The binder covers a mostly helical surface of a PucR C-terminal helix-turn-helix domain-containing protein from Bacillales. Leucines, an isoleucine and a phenylalanine form a nonpolar strip there, bordered by charged side chains.

Target sequence: MELEAFFTQSLGKVYEHDQLHGTSYIVTLEHNHLNISETAKTLFIHRNTLIYRIEKINEILNTDLKIAEELLKIQLALKIARLL

Starting design, a 65-residue minibinder: MNKEELKELKKEIEELFAKVLEIAEKNNKKDSGQRESFRAMVDAFYELLKEIEKRIEEEDEKEEE

In silico complex, binder last:
Amino acid sequence: MELEAFFTQSLGKVYEHDQLHGTSYIVTLEHNHLNISETAKTLFIHRNTLIYRIEKINEILNTDLKIAEELLKIQLALKIARLL
Amino acid sequence: MNKEELKELKKEIEELFAKVLEIAEKNNKKDSGQRESFRAMVDAFYELLKEIEKRIEEEDEKEEE
């Protein structure tokens, strides 16, 4: 029960955005480790593309994923999603 | 998700929670709003581990005759 609510509140809007616009921001978040260069290499995209995606995700979630607590909350929600 | 995948996910979650606890220790004197966000993550962590253990137990039952 509360796991689904935690996920919806944390990541639901990003999943909705991906469905509506054909983006894969969830995949970007799955690989985001606060290291822009490392994350871009893992995703096989340019650093500037990753920066743009992170900025859009921050806007969608009304948050700042450079804040470690916010990032860890999102990472936890991603783990929850694997069980839903 | 099979039993081995569930065990790996459990390990990943435990590692993630260790990072959460490390950050909480560093930021021990933050305001009450941040303490409530931290508590919510701790609660979610324990609920998630409980669900994973339940699913591992269910997979073990499938292997029994």
């Amino acid at each position: 029960m509360e796991l689904e609510a935690f996920f919806t509140q944390s990541l639901g809007k990003v999943y909705e955005h991906d469905q509506l616009h054909g983006t894969s921001y969830i995949v970007t978040l799955e690989h985001n480790h606060l290291n822009i260069s490392e994350t871009a290499k893992t995703l096989f995209i340019h650093r500037n593309t990753l920066i743009y995606r992170i900025e859009k995700i921050n806007e969608i979630l009304n948050t700042d994923l450079k804040i470690a607590e916010e990032l860890l909350k999102i990472q936890l929600a991603l783990k929850i999603a694997r069980l839903l | 998700m099979n039993k081995e995948e569930l065990k790996e996910l459990k390990k990943e979650i435990e590692e993630l929670f260790a990072k959460v606890l490390e950050i909480a220790e560093k930021n021990n004197k933050k305001d009450s709003g941040q303490r409530e966000s931290f508590r919510a993550m701790v609660d979610a962590f324990y609920e998630l581990l409980k669900e994973i253990e339940k699913r591992i137990e269910e997979e073990d039952e499938k292997e029994e005759e």

The binder lays two helices across this strip, which includes target L3, F6, L72, L76, I80 and L83, with target E69 toward one end and K79 and R82 toward the other. All structures and binding effects come from a computational model, not from measurement. Every swap is in the binder, and the starting design is the first running best.

## Round 1

E to D at position 12 and E to P at position 47 leave predicted binding about the same. The shorter D12 loses the salt bridges to target K79 and R82, and P47 only grazes target L3, which E47 rested against. Neither contact appears essential, and the running best stands.

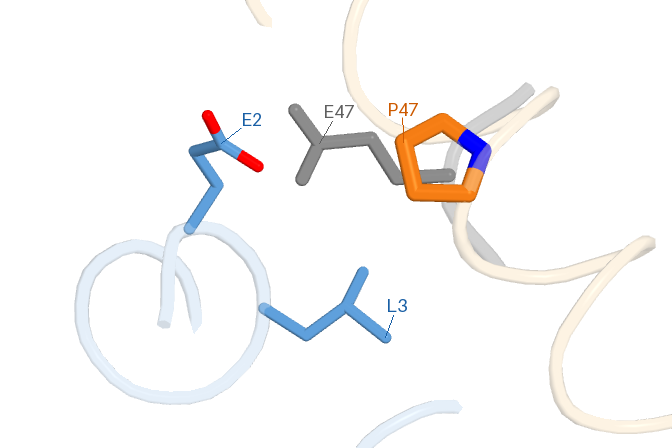
E to P at position 47 near target E2 and L3, with the old side chain gray, the new one orange and target residues blue. The close-ups each come from a single predicted structure, whose polar contacts are dashed; the text follows the consensus of the predictions, so the two can differ.

## Round 2

With L to V at position 6, I to V at 13, L to K at 16 and E to N at 51, the modelled interaction gets much weaker. The model cannot place this variant reliably, and it is dropped. Binder I13 lay against target K79, and L16 against target Q75 and L76. A charge in that nonpolar seat may be costly, though no swap is isolated.

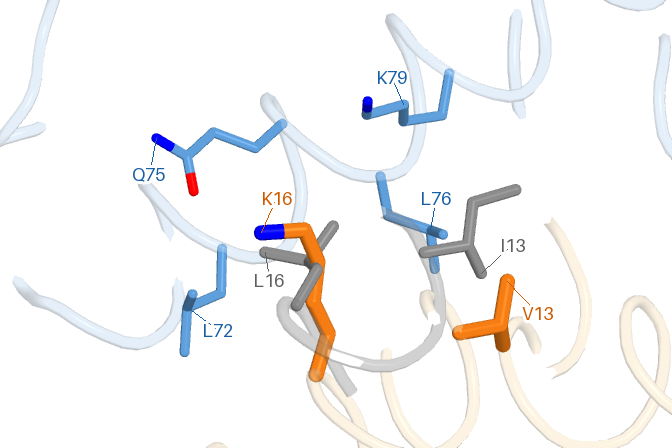
L to K at position 16 and I to V at 13, with target L72, Q75, L76 and K79.

## Round 3

Swapping L to I at position 9 and M to P at 41 is predicted to weaken binding. I9 keeps target R82 but loses K79 and L83. Where M41 spanned target F6, E69, K73 and L76, proline just brushes F6 and L76, and it may also distort the helix. Both swaps are discarded.

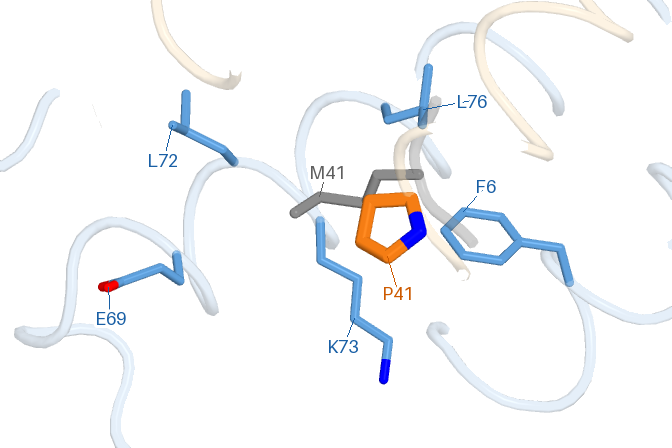
M to P at position 41, with target F6, E69, L72, K73 and L76.

## Round 4

S to Y at position 37 with M to K at 41 gives weaker predicted binding. Y37 loses serine's hydrogen bond to target E69. K41 bonds to the E69 backbone but abandons methionine's packing, and binder A44 and E47 lose target F6 and L3. A polar bond seems a poor trade for that coverage, and the running best stays.

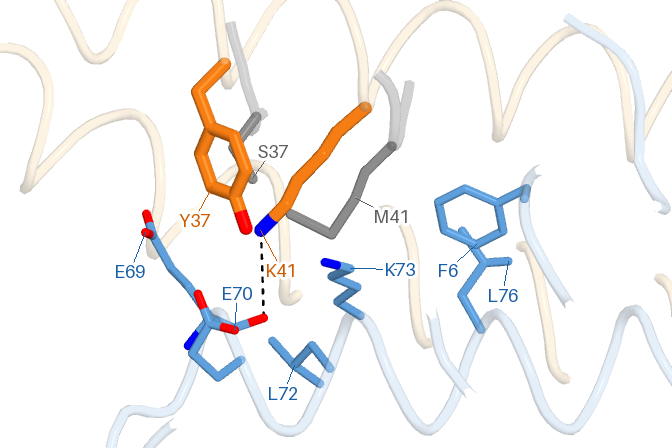
M to K at position 41 and S to Y at 37, with target F6, E69, E70, L72, K73 and L76.

## Round 5

Predicted binding holds level after S to V at position 37 and E to T at 47. Valine cannot hydrogen-bond to target E69, while T47 still meets target L3. The serine's bond therefore looks dispensable, but neither swap is adopted.

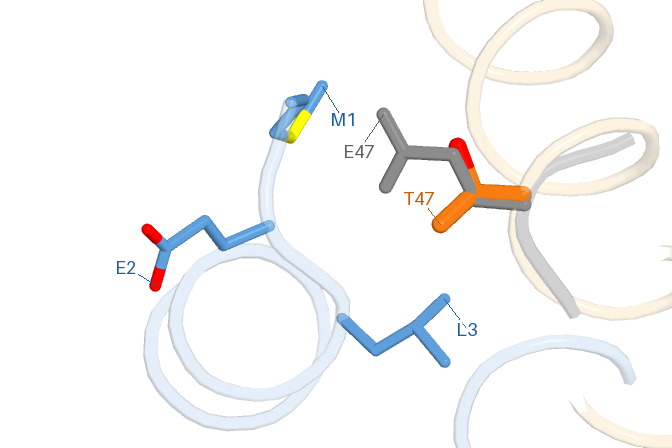
E to T at position 47, with target M1, E2 and L3.

## Round 6

The variant with E to W at position 12, I to W at 23, L to I at 48 and R to I at 55 is expected to be a much weaker binder. It has no dependable modelled arrangement and is set aside. The original residues reached across the site, with L48 against target L3, I80 and L83. Bulky tryptophans or branching at 48 could spoil the fit, but the cause is unresolved.

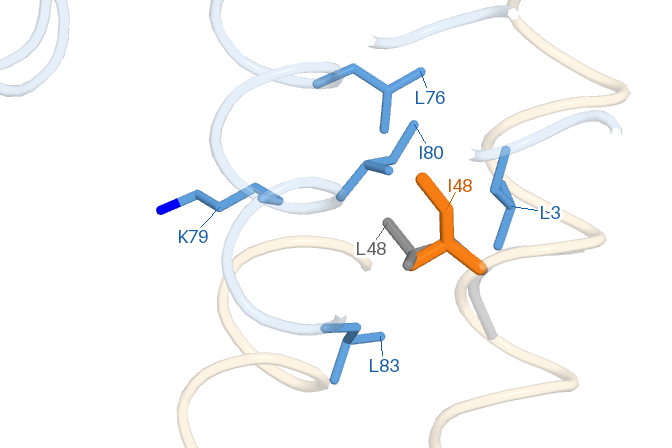
L to I at position 48, laid onto the earlier design's pose, with target L3, L76, K79, I80 and L83.

## Round 7

K to L at position 19, A to V at 44, F to E at 45 and E to Y at 47 hardly change the modelled interaction. V44 adds target M1 and L76 to alanine's contact with F6, and E45 settles against L76, while Y47 loosens from target L3 and position 19 stays peripheral. Gains and losses may cancel. None is retained.

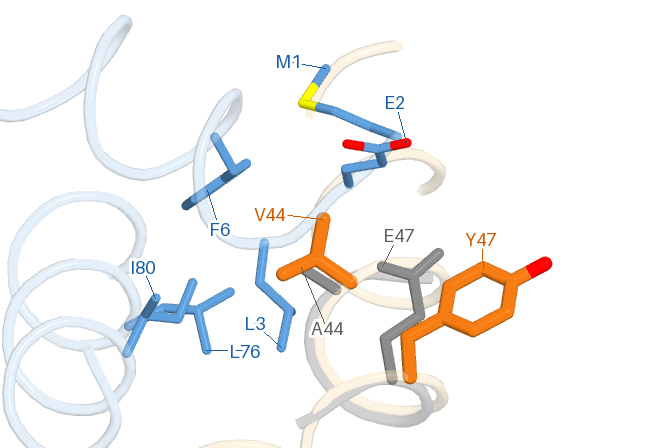
A to V at position 44 and E to Y at 47, with target M1, E2, L3, F6, L76 and I80.

## Round 8

After L to F at position 9, R to K at 55, E to A at 57 and E to Q at 65, predicted binding is stronger. F9 meets target K79, R82 and L83 as leucine did, perhaps more fully with its flat ring. K55 stays against L83 without arginine's bond to its backbone, and positions 57 and 65 lie off the interface. Credit cannot be divided, and the whole set enters the running best.

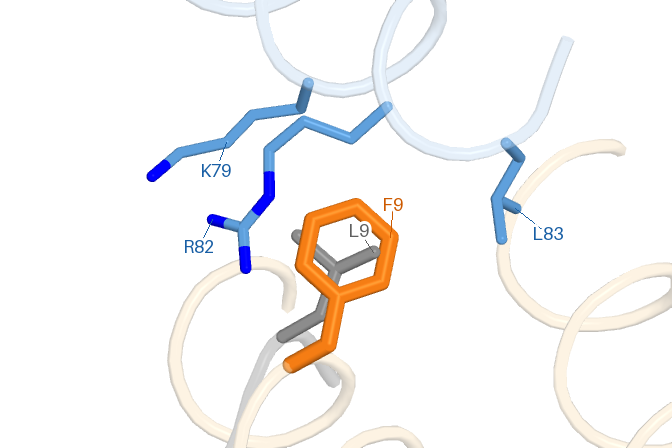
L to F at position 9, with target K79, R82 and L83.

## Round 9

F to Y at position 9, I to W at 13, N to H at 27 and M to W at 41 are predicted to weaken binding greatly. No trustworthy complex emerges, so they are rejected. Binder N27 had hydrogen-bonded to target E69, and I13 and M41 already fitted against the target, where tryptophans may simply lack room.

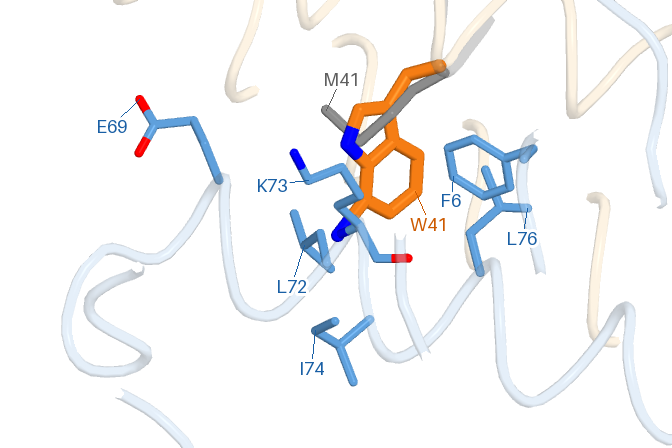
M to W at position 41, with target F6, E69, L72, K73, I74 and L76.

## Round 10

The modelled interaction gets far weaker with F to A at position 9 and L to K at 48. The binder's placement becomes uncertain, and the pair is dropped. Alanine removes the ring beside target K79, R82 and L83, while lysine brings a charge to target L3, I80 and L83. Either could undermine this end of the interface.

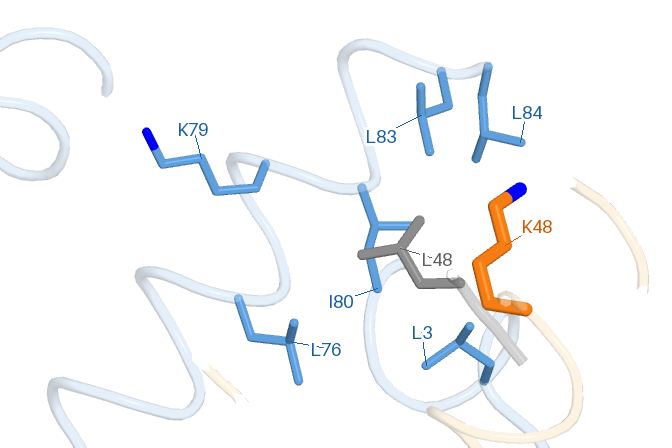
L to K at position 48, with target L3, L76, K79, I80, L83 and L84.

## Round 11

F to H at position 9 and I to L at 23 are predicted to strengthen binding. H9 preserves the ring's packing and adds hydrogen bonds to target R82 and the K79 backbone. L23 covers target A68, E69 and L72 as isoleucine did. Elsewhere, binder Q34 bonds to target E69 and L48 reaches target K79. The polar ring is a plausible but unisolated cause, and both swaps join the running best.

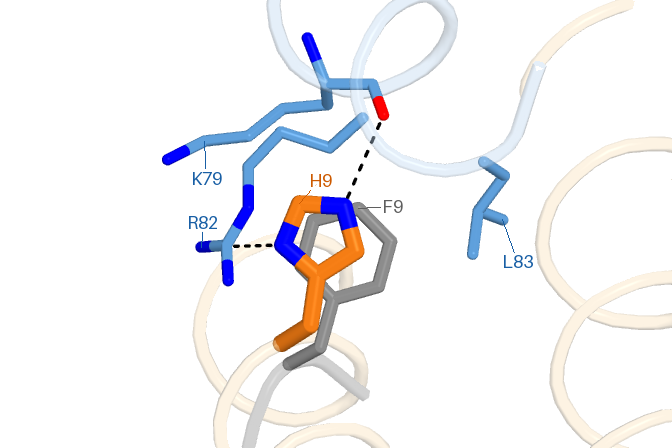
F to H at position 9, with target K79, R82 and L83.

## Round 12

K to F at position 19 with F to Y at 45 is expected to make a weaker binder. F19 gains firmer contact with target L72, but Y45 leaves target L76. Since E45 kept that contact in round 7, polarity alone is an unlikely explanation, and the ring's added length may matter. The running best is unchanged.

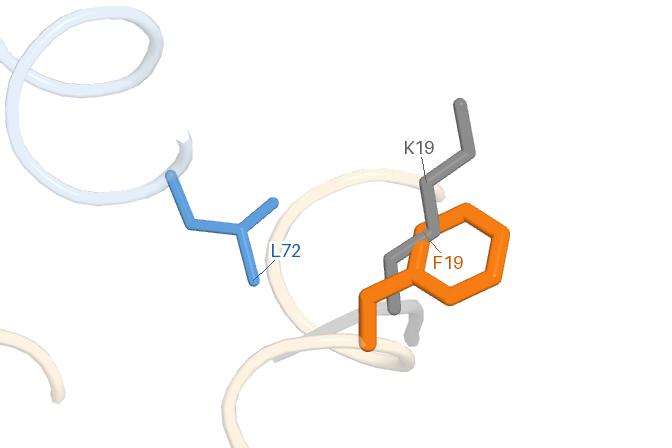
K to F at position 19, with target L72.

## Round 13

Predicted binding is much weaker with L to Q at position 16 and I to L at 52. Q16 bonds to the backbone of target L72 and touches Q75 and K79, but gives up L76. L52 still meets target L83. As in round 2, a polar residue at 16 accompanies a large loss, suggesting that L76 needs nonpolar cover. Neither swap is kept.

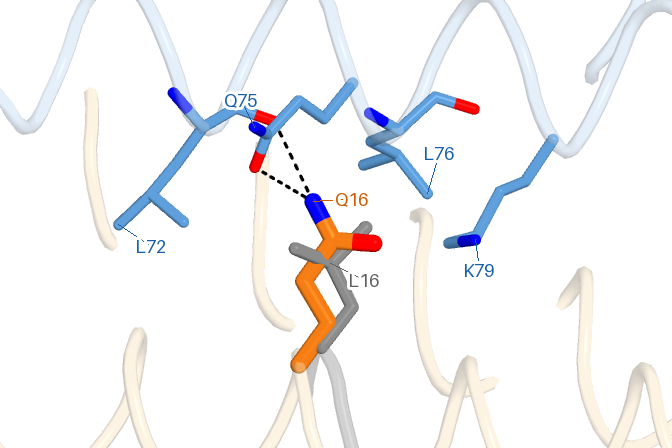
L to Q at position 16, with target L72, Q75, L76 and K79.

## Round 14

M to K at position 41 and K to I at 55 make the modelled interaction far weaker. No reliable complex is predicted, and both are discarded. M41 had covered target F6, K73 and L76, and K55 lay against target L83. Each swap also appeared in an earlier weakened variant, so both remain suspect.

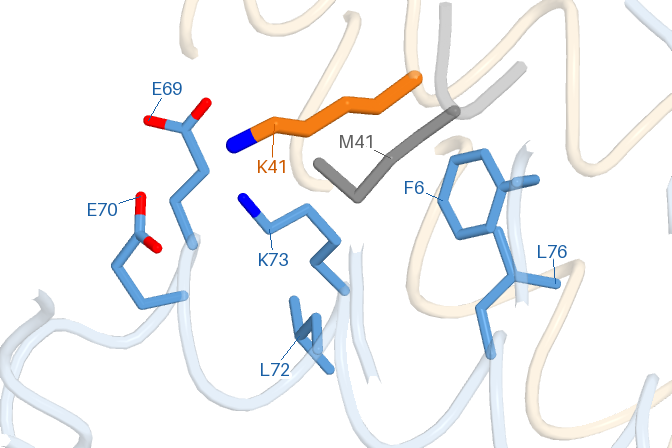
M to K at position 41, laid onto the earlier design's pose, with target F6, E69, E70, L72, K73 and L76.

## Round 15

With A to K at position 40 and L to V at 48, predicted binding is weaker. K40 loses alanine's faint contact with target M1 and F6. V48 keeps target L3 and I80 but no longer reaches K79 or L83, probably because it is too short. The running best remains.

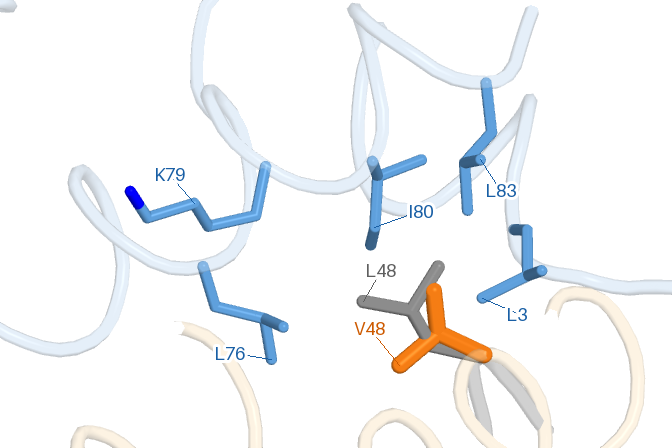
L to V at position 48, with target L3, L76, K79, I80 and L83.

## Round 16

V to I at position 20 and E to Q at 47 have little effect on predicted binding. I20 still meets target L72 and Q47 still meets target L3, although binder F45 slips off target L76. These conservative swaps seem tolerated but are not carried forward.

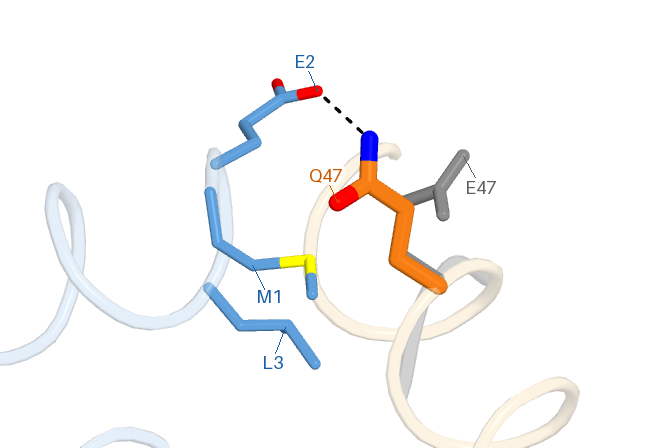
E to Q at position 47, with target M1, E2 and L3.

## Round 17

The modelled interaction gets stronger with A to T at position 40 and E to K at 51. Both turn glancing contacts into packing, T40 against target M1 and F6, and K51 against target L3 and L83, presumably through its long hydrocarbon stem. Binder E12 loses its salt bridge to target R82. The pair enters the running best.

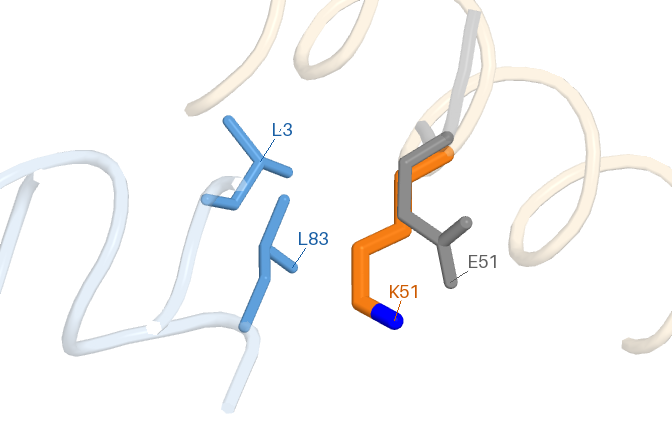
E to K at position 51, with target L3 and L83.

## Round 18

Swapping M to T at position 41 and I to T at 52 is predicted to weaken binding sharply. The small, polar threonines only skim what their predecessors covered: target F6, K73 and L76 from position 41, and L83 from 52. Binder Q34 and S37 also lose their bonds to target E69. The variant is dropped.

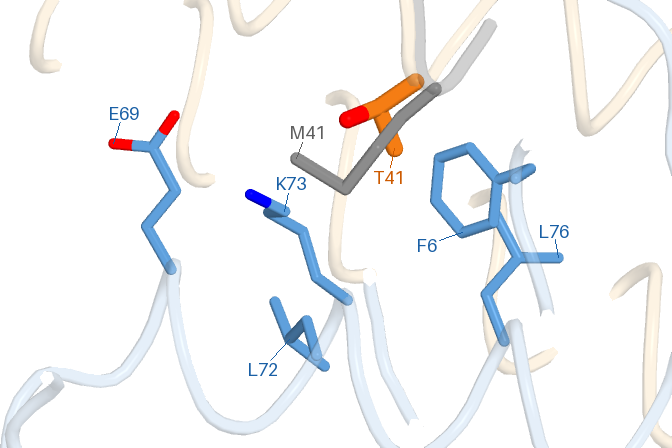
M to T at position 41, with target F6, E69, L72, K73 and L76.

## Round 19

Q to K at position 34 with M to T at 41 is expected to give a weaker binder. K34 turns a hydrogen bond with target E69 into a salt bridge, but T41 retains only slight contact with target L76, and binder T40 loses target F6. The new charge pair apparently cannot replace methionine's packing, so the running best stands.

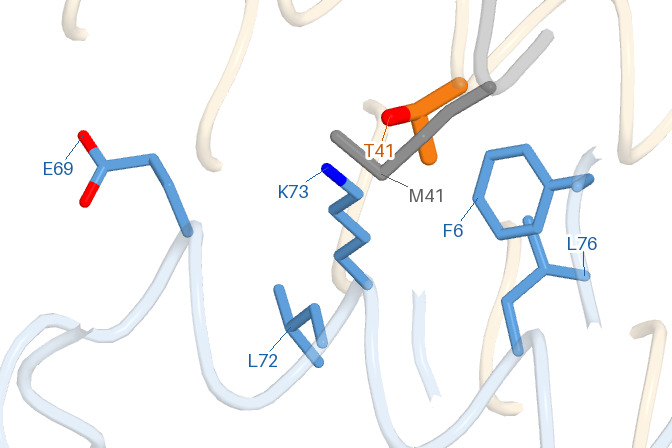
M to T at position 41, shown with target F6, E69, L72, K73 and L76.

## The overall best design

The round 17 design is the overall best, with a confidently modelled interface and far stronger predicted binding than the start. It carries H9, L23, T40, K51, K55, A57 and Q65.

Final sequence: MNKEELKEHKKEIEELFAKVLELAEKNNKKDSGQRESFRTMVDAFYELLKKIEKKIAEEDEKEEQ

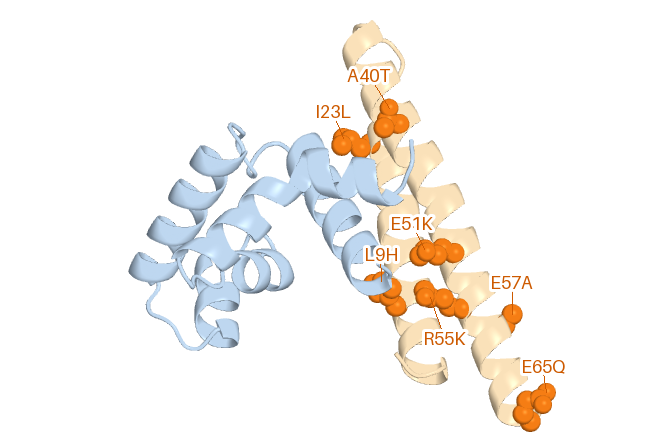
The whole final complex, with the target pale blue, the binder pale orange and side chains that differ from the start as orange spheres.

## What the target wants

The predictions favor continuous nonpolar cover of the strip: binder L16 against target L76, M41 across target F6, K73 and L76, L48 among target L3, I80 and L83, and I52 beside L83. Every variant altering these positions is predicted to bind more weakly, although each carries other swaps too.

At the edges, they favor a compact, hydrogen-bonding ring at binder position 9 for target K79 and R82, a threonine at 40 near target F6, and a lysine at 51 reaching target L3 and L83. Position 47 tolerates varied side chains, and the polar contacts from 12 and 37 appear optional. The changes to avoid are shortened or polar side chains over the strip, proline at 41, and tryptophans where the fit is already close. In these models, a new hydrogen bond or salt bridge does not make up for lost nonpolar packing at the center.